Researcher: The target is an ArsR family DNA-binding transcriptional regulator from Pseudomonadota: MSFDAQRSLTGRQVDEAAGMFSALADPQRLRLLILLAGREASVTELAEAQGEKLSTVSVRLKVLHAARLVGRRREGKSILYHLADDHVLALVASAVEHACENH

The starting nanobody, numbered sequentially, is: QVQLVESGGGLVQPGGSLRLSCAASGFTFRYSIMTWVRQAPGKGPEWIAVIDPFGTEDRTDSTKGRFTISRDNAKNTLYLQMTSLKPEDTALYYCAKISAPGFRIDYRGPGTQVTVSS

Predicted structure:
Amino acid sequence: MSFDAQRSLTGRQVDEAAGMFSALADPQRLRLLILLAGREASVTELAEAQGEKLSTVSVRLKVLHAARLVGRRREGKSILYHLADDHVLALVASAVEHACENH
Amino acid sequence: QVQLVESGGGLVQPGGSLRLSCAASGFTFRYSIMTWVRQAPGKGPEWIAVIDPFGTEDRTDSTKGRFTISRDNAKNTLYLQMTSLKPEDTALYYCAKISAPGFRIDYRGPGTQVTVSS
């Protein structure tokens, strides 16, 4: 029995991936990502959709942004959040699909 | 390579119905954001509807209640069901894949012509 463990990811790459999954492990942060799959949105719009205070949703977005799951862009005086890329979309969609499978 | 191929267009009388199809290949269709857009002669493109991988839809107010977007992930196919068609709906209809960042068209098909004549 042999596996070539020396072809594995670096410790930093594993830590970064683990941080990303940690950021996803909260249902309310996951719901934000699902909302952002449908459109870009401001913190105000996301707070209204979650029925939460702006400060609470802003903290969630900071966690997602630090984990590179969301990006943001300025539009006039507003900041609009979006999914970081199509890989994040695929990751979230795959996880939801798997969780909802019937056997 | 990404391919999107629309079908189901044609000539139809006012009040009629059509179902447009868009066959997709070259990307993971079930994890993609997909949209229908139309362009009438002499006009700019008009967004019609969008559907995400979670089944959430949004659509333009101008076709509210008459057009329904849907997807069949097993067949890699996007649909647009159109009812109560009007001469104003005459246009080239094309499907497109949307990029999550920026919410912009990544790839589009060549389109299928819908003509509604009285």

Modeller: The structures are computed rather than measured, so every effect on binding is a prediction.

Researcher: Is the nanobody's Asp52Thr variant, in CDR2, predicted to be the better binder?

Modeller: Yes, predicted better, so it becomes the running best. Aspartate only grazes target Ile34, Ala37 and Gly38, whereas threonine rests against Ala37. A neutral side chain probably suits this nonpolar patch. Binder Arg59 also gains a hydrogen bond to target Gly38's backbone.

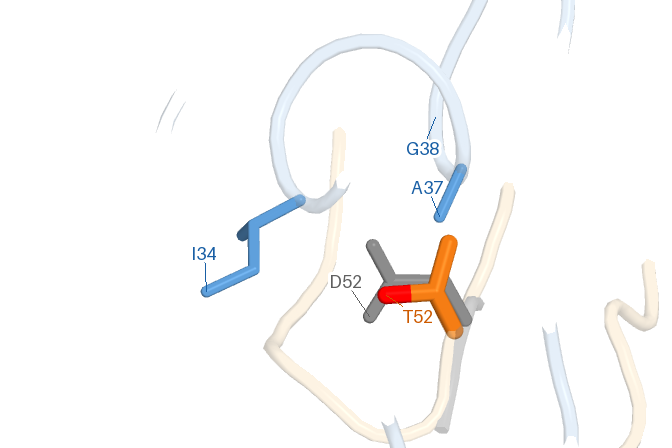
Asp52Thr, with the old side chain gray, the new one orange, and target Ile34, Ala37 and Gly38 blue. Throughout, dashed lines are the polar contacts of just the one model drawn; the text goes by what most predictions agree on, which may be fewer bonds.

Researcher: How do Arg30Phe in CDR1 and Glu57Arg in CDR2 affect the favourability of binding?

Modeller: It is predicted to drop sharply. Binder position 30 trades its salt bridge with target Glu97 for packing, while position 57 leaves target Gly38 and brings positive charge near target Arg39. Either change could be responsible.

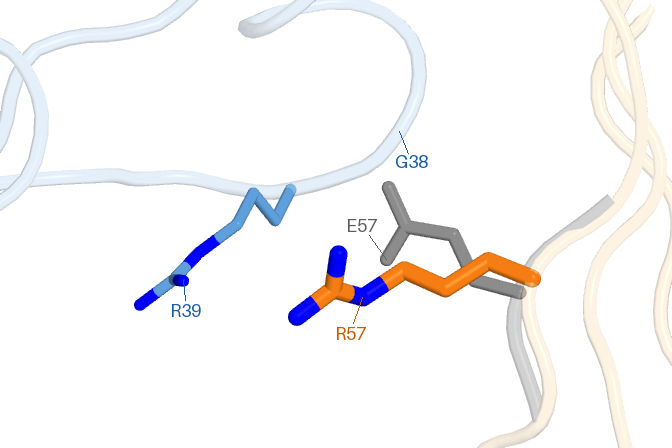
Glu57Arg beside target Gly38 and Arg39.

Researcher: Is Ser32Asp, in CDR1, going to make binding worse?

Modeller: Yes, far worse in the prediction. Serine just brushes target Leu89, and the variant cannot be placed reliably, so the contacts offer no explanation.

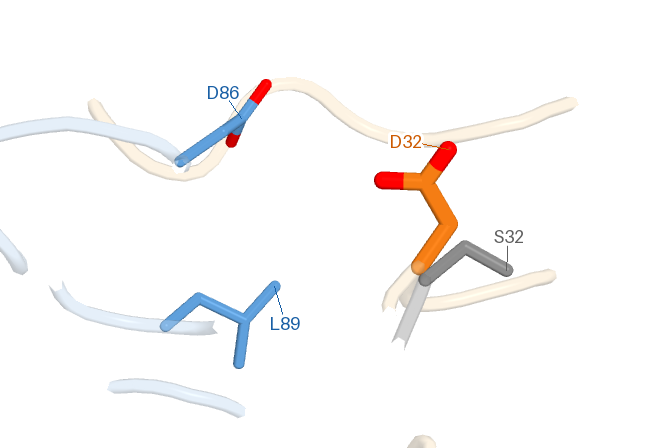
Ser32Asp laid onto the earlier pose, with target Asp86 and Leu89.

Researcher: What's Pro101Arg, in CDR3, likely to do to binding?

Modeller: It is predicted to enhance it, and the change is kept. Proline lies against target Asp85; arginine lies against target Ala84 and hydrogen-bonds to its backbone. Binder Gly102 also gains a backbone hydrogen bond to target His82, so replacing rigid proline may let the loop settle more closely.

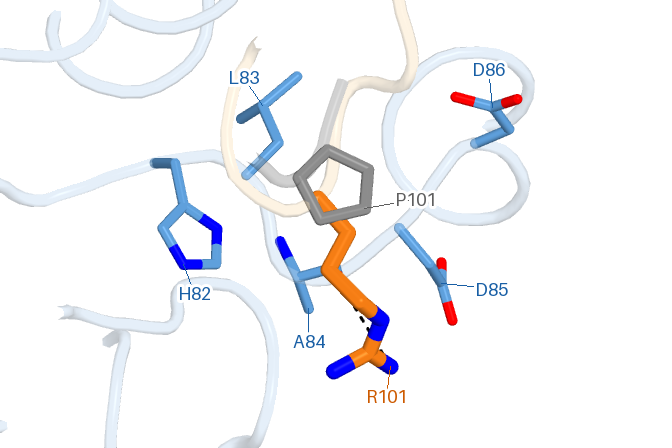
Pro101Arg with target His82 through Asp86.

Researcher: Do Ile98Thr and Asp106Ser, in CDR3, make a stronger binder?

Modeller: No, a weaker one, as modelled. Binder Ile98 skims target Asp86 and binder Asp106 puts a like charge near it, while neither replacement holds a contact. Relieving that repulsion might seem helpful, but binder Glu57 and Arg59 lose hold of target Gly38. This round cannot separate the two changes.

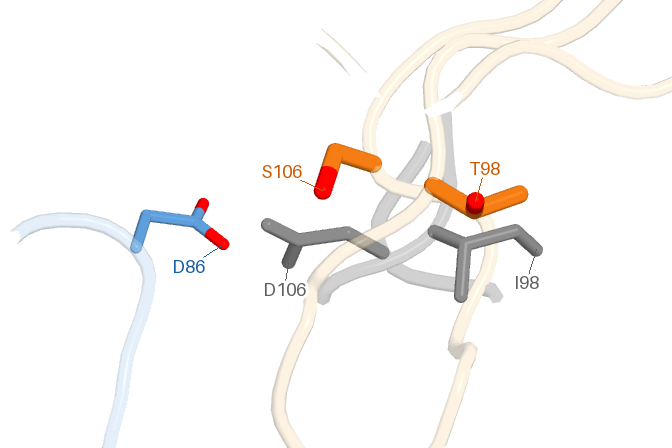
Ile98Thr and Asp106Ser with target Asp86.

Researcher: Is the Arg59Gln variant, in CDR2, predicted to be the better binder?

Modeller: No, predicted worse. Arginine hydrogen-bonds to the backbone of target Gly38, while glutamine makes no lasting contact. It can donate such bonds too, but is probably too short to reach.

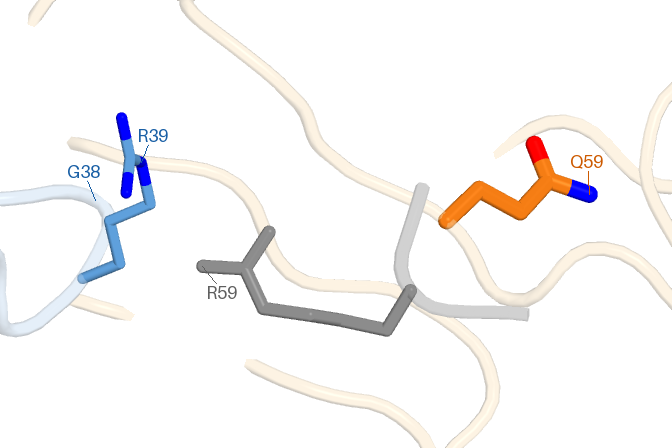
Arg59Gln with target Gly38 and Arg39.

Researcher: How does Ala100Tyr, in CDR3, affect the favourability of binding?

Modeller: The computed favourability falls steeply. Alanine fits against target Leu83, Asp85 and Leu89, with a backbone hydrogen bond to Asp86. Tyrosine still covers that stretch, but its backbone bonds to target Gly38 instead, and binder Ile33 and Thr52 come off target Ala37. The bulky ring seems to displace the loop.

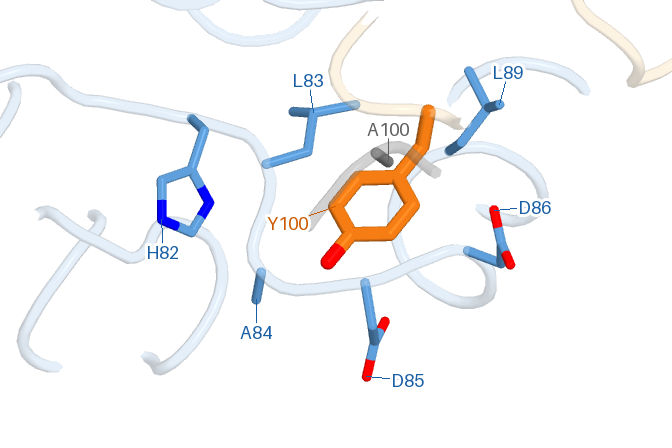
Ala100Tyr with target His82 through Asp86, and Leu89.

Researcher: Are Ser99Tyr and Gly102Tyr, in CDR3, going to make binding worse?

Modeller: No, predicted binding improves, and both join the running best. Binder position 99 goes from grazing target Asp86 to lying against Asp85 and Asp86. Position 102 keeps its backbone hydrogen bond to target His82 and adds packing against Arg73 and His82. The rings plausibly cover more surface, though neither can be credited alone.

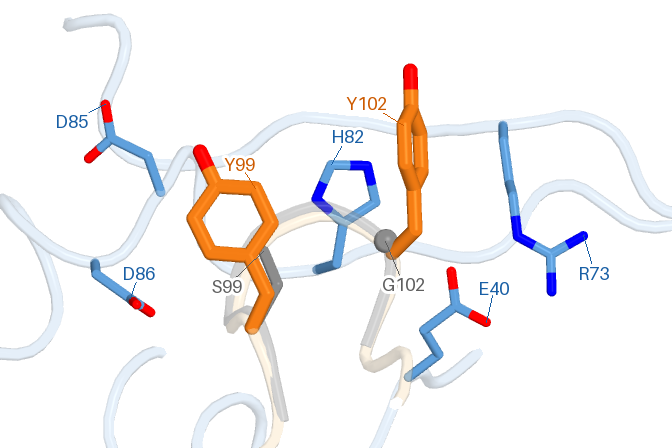
Ser99Tyr and Gly102Tyr with target Arg73, His82, Asp85 and Asp86.

Researcher: What's Lys97His, in CDR3, likely to do to binding?

Modeller: It is expected to diminish it greatly. Lysine forms a salt bridge with target Asp86, which histidine hardly reaches. Shorter and mostly neutral, histidine is presumably a poor partner for that carboxylate.

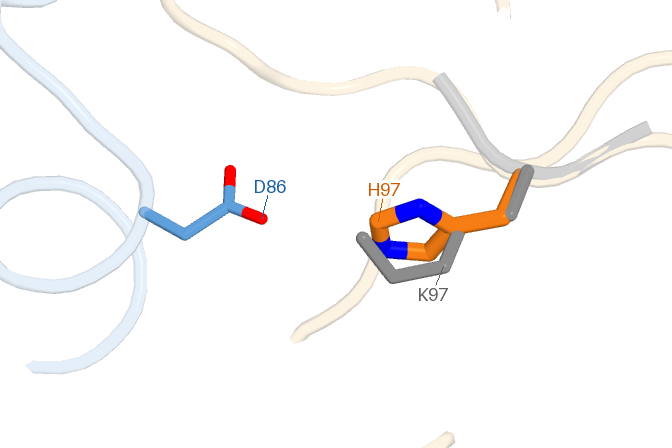
Lys97His with target Asp86.

Researcher: Is the Phe54Ile variant, in CDR2, a stronger binder?

Modeller: No, it's predicted to be much weaker. Phenylalanine spans target Ile34, Ala37, Val92, Ala93 and Val96, a hydrophobic helical surface. Isoleucine loses Ala37 and Val92, suggesting that the ring's breadth matters as well as its hydrophobicity.

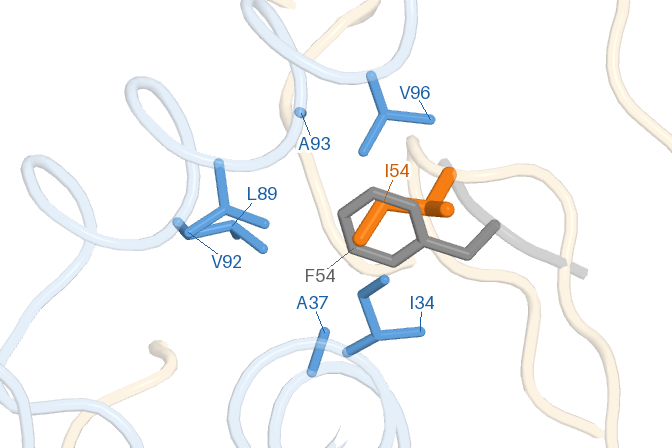
Phe54Ile with target Ile34, Ala37, Val92, Ala93 and Val96.

Researcher: Are Tyr102His and Phe103Glu, in CDR3, predicted to give the better binder?

Modeller: No, predicted far worse. Binder position 102 leaves target Arg73 and His82 for Gly38, Arg39 and the backbone of Ala37. Binder Phe103 covers target Gly38 through Glu40, whereas glutamate finds no stable contact. The loop appears to shift, and either change could drive that.

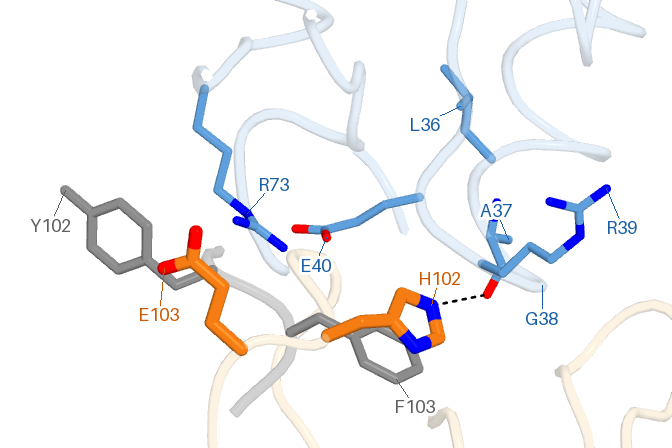
Tyr102His and Phe103Glu, the old binder laid onto the new pose, with target Leu36 through Glu40, and Arg73.

Researcher: How does Ser32Trp, in CDR1, affect the favourability of binding?

Modeller: It goes far down in the prediction. Tryptophan, like serine, only brushes target Leu89, while binder Glu57 and Arg59 lose target Gly38. Since aspartate also fares badly, this position may need something small and neutral to preserve the loop's shape.

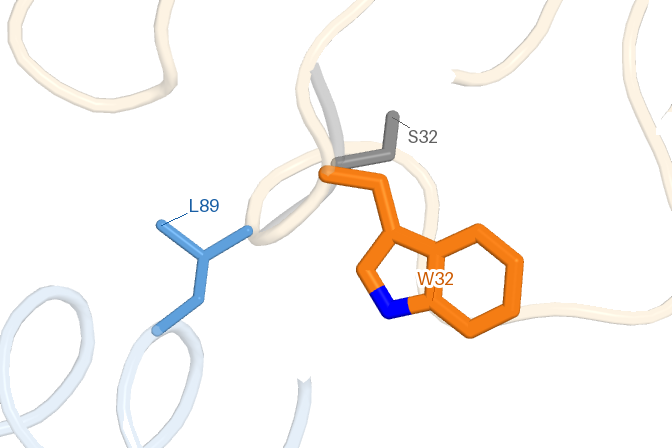
Ser32Trp with target Leu89.

Researcher: Are Ile33Phe in CDR1 and Lys97Arg in CDR3 going to make binding worse?

Modeller: Yes, much worse, as computed. Binder Ile33 sits against target Ala37 and Leu89, and binder Lys97 pairs with target Asp86. The variant has no dependable bound arrangement, leaving each change's role unclear.

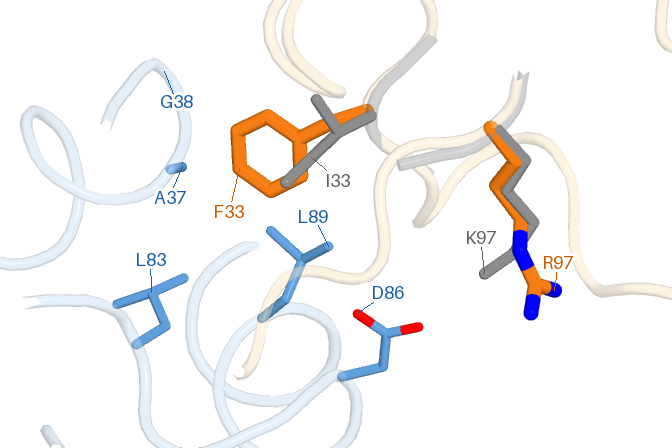
Ile33Phe and Lys97Arg laid onto the earlier pose, with target Ala37, Asp86 and Leu89.

Researcher: What's Ile33Phe alone likely to do to binding?

Modeller: It is predicted to weaken it severely. Again the placement is uncertain; perhaps the ring cannot fit where isoleucine meets target Ala37 and Leu89. This change suffices for a large loss, so the effect of Lys97Arg remains unknown.

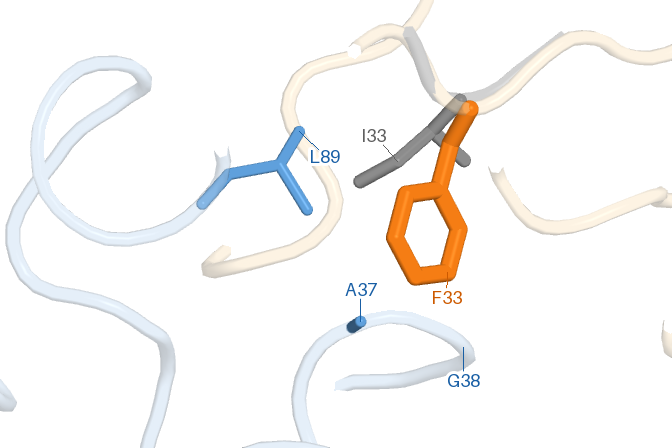
Ile33Phe laid onto the earlier pose, with target Ala37, Gly38 and Leu89.

Researcher: Is the Arg101Leu variant, in CDR3, a stronger binder?

Modeller: No, it's modelled as far weaker. Arginine lies against target His82 and Ala84 in the running best, while the leucine variant yields no trustworthy placement. As arginine also beats proline, its reach and polar tip may matter.

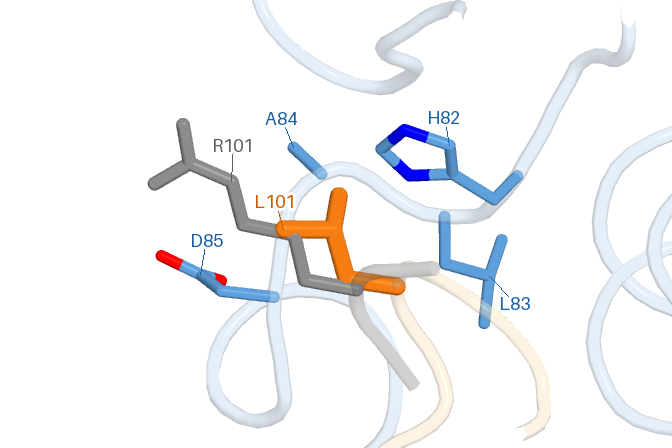
Arg101Leu laid onto the earlier pose, with target His82 through Asp85.

Researcher: Is the Tyr99Leu variant, in CDR3, predicted to be the better binder?

Modeller: No, predicted comparable, so tyrosine stays. It rests on target Asp85 and Asp86, whereas leucine merely skims Asp86. That packing apparently adds little, hinting that Gly102Tyr matters more in the earlier pair.

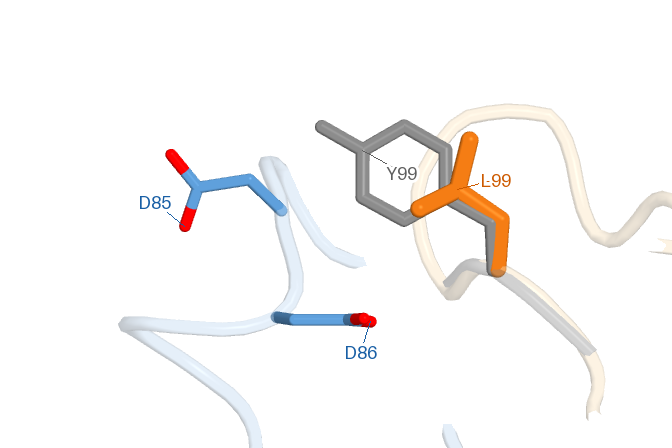
Tyr99Leu with target Asp85 and Asp86.

Researcher: Which design is best overall?

Modeller: The one carrying Asp52Thr, Ser99Tyr, Pro101Arg and Gly102Tyr, predicted to bind far better than the start, with a confidently modelled interface: QVQLVESGGGLVQPGGSLRLSCAASGFTFRYSIMTWVRQAPGKGPEWIAVITPFGTEDRTDSTKGRFTISRDNAKNTLYLQMTSLKPEDTALYYCAKIYARYFRIDYRGPGTQVTVSS

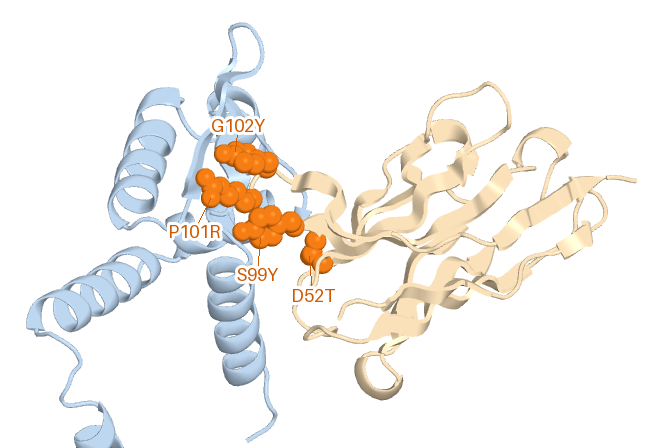
The final complex, target pale blue and binder pale orange, with side chains that differ from the start as orange spheres.

Researcher: What does this target want from a binder?

Modeller: The predictions favour uncharged, well-fitted side chains on the target's helices around Ala37, Leu89 and Ala93: the binder's Ile33, Thr52 and broad Phe54 ring, alongside the untested Tyr31 and Pro53. They favour long, positive side chains nearby, with binder Lys97 meeting target Asp86, binder Arg59 reaching target Gly38's backbone and, less certainly, binder Arg30 meeting target Glu97.

Along target His82 through Asp86, they prefer the binder's small Ala100, long Arg101 and probably aromatic Tyr102, while binder Phe103 covers target Gly38 through Glu40. Binder position 99 accepts tyrosine or leucine.

They argue against bulky rings at binder positions 32, 33 and 100, aspartate at 32 or 52, and the shorter replacements tried at 54, 59, 97 and 101.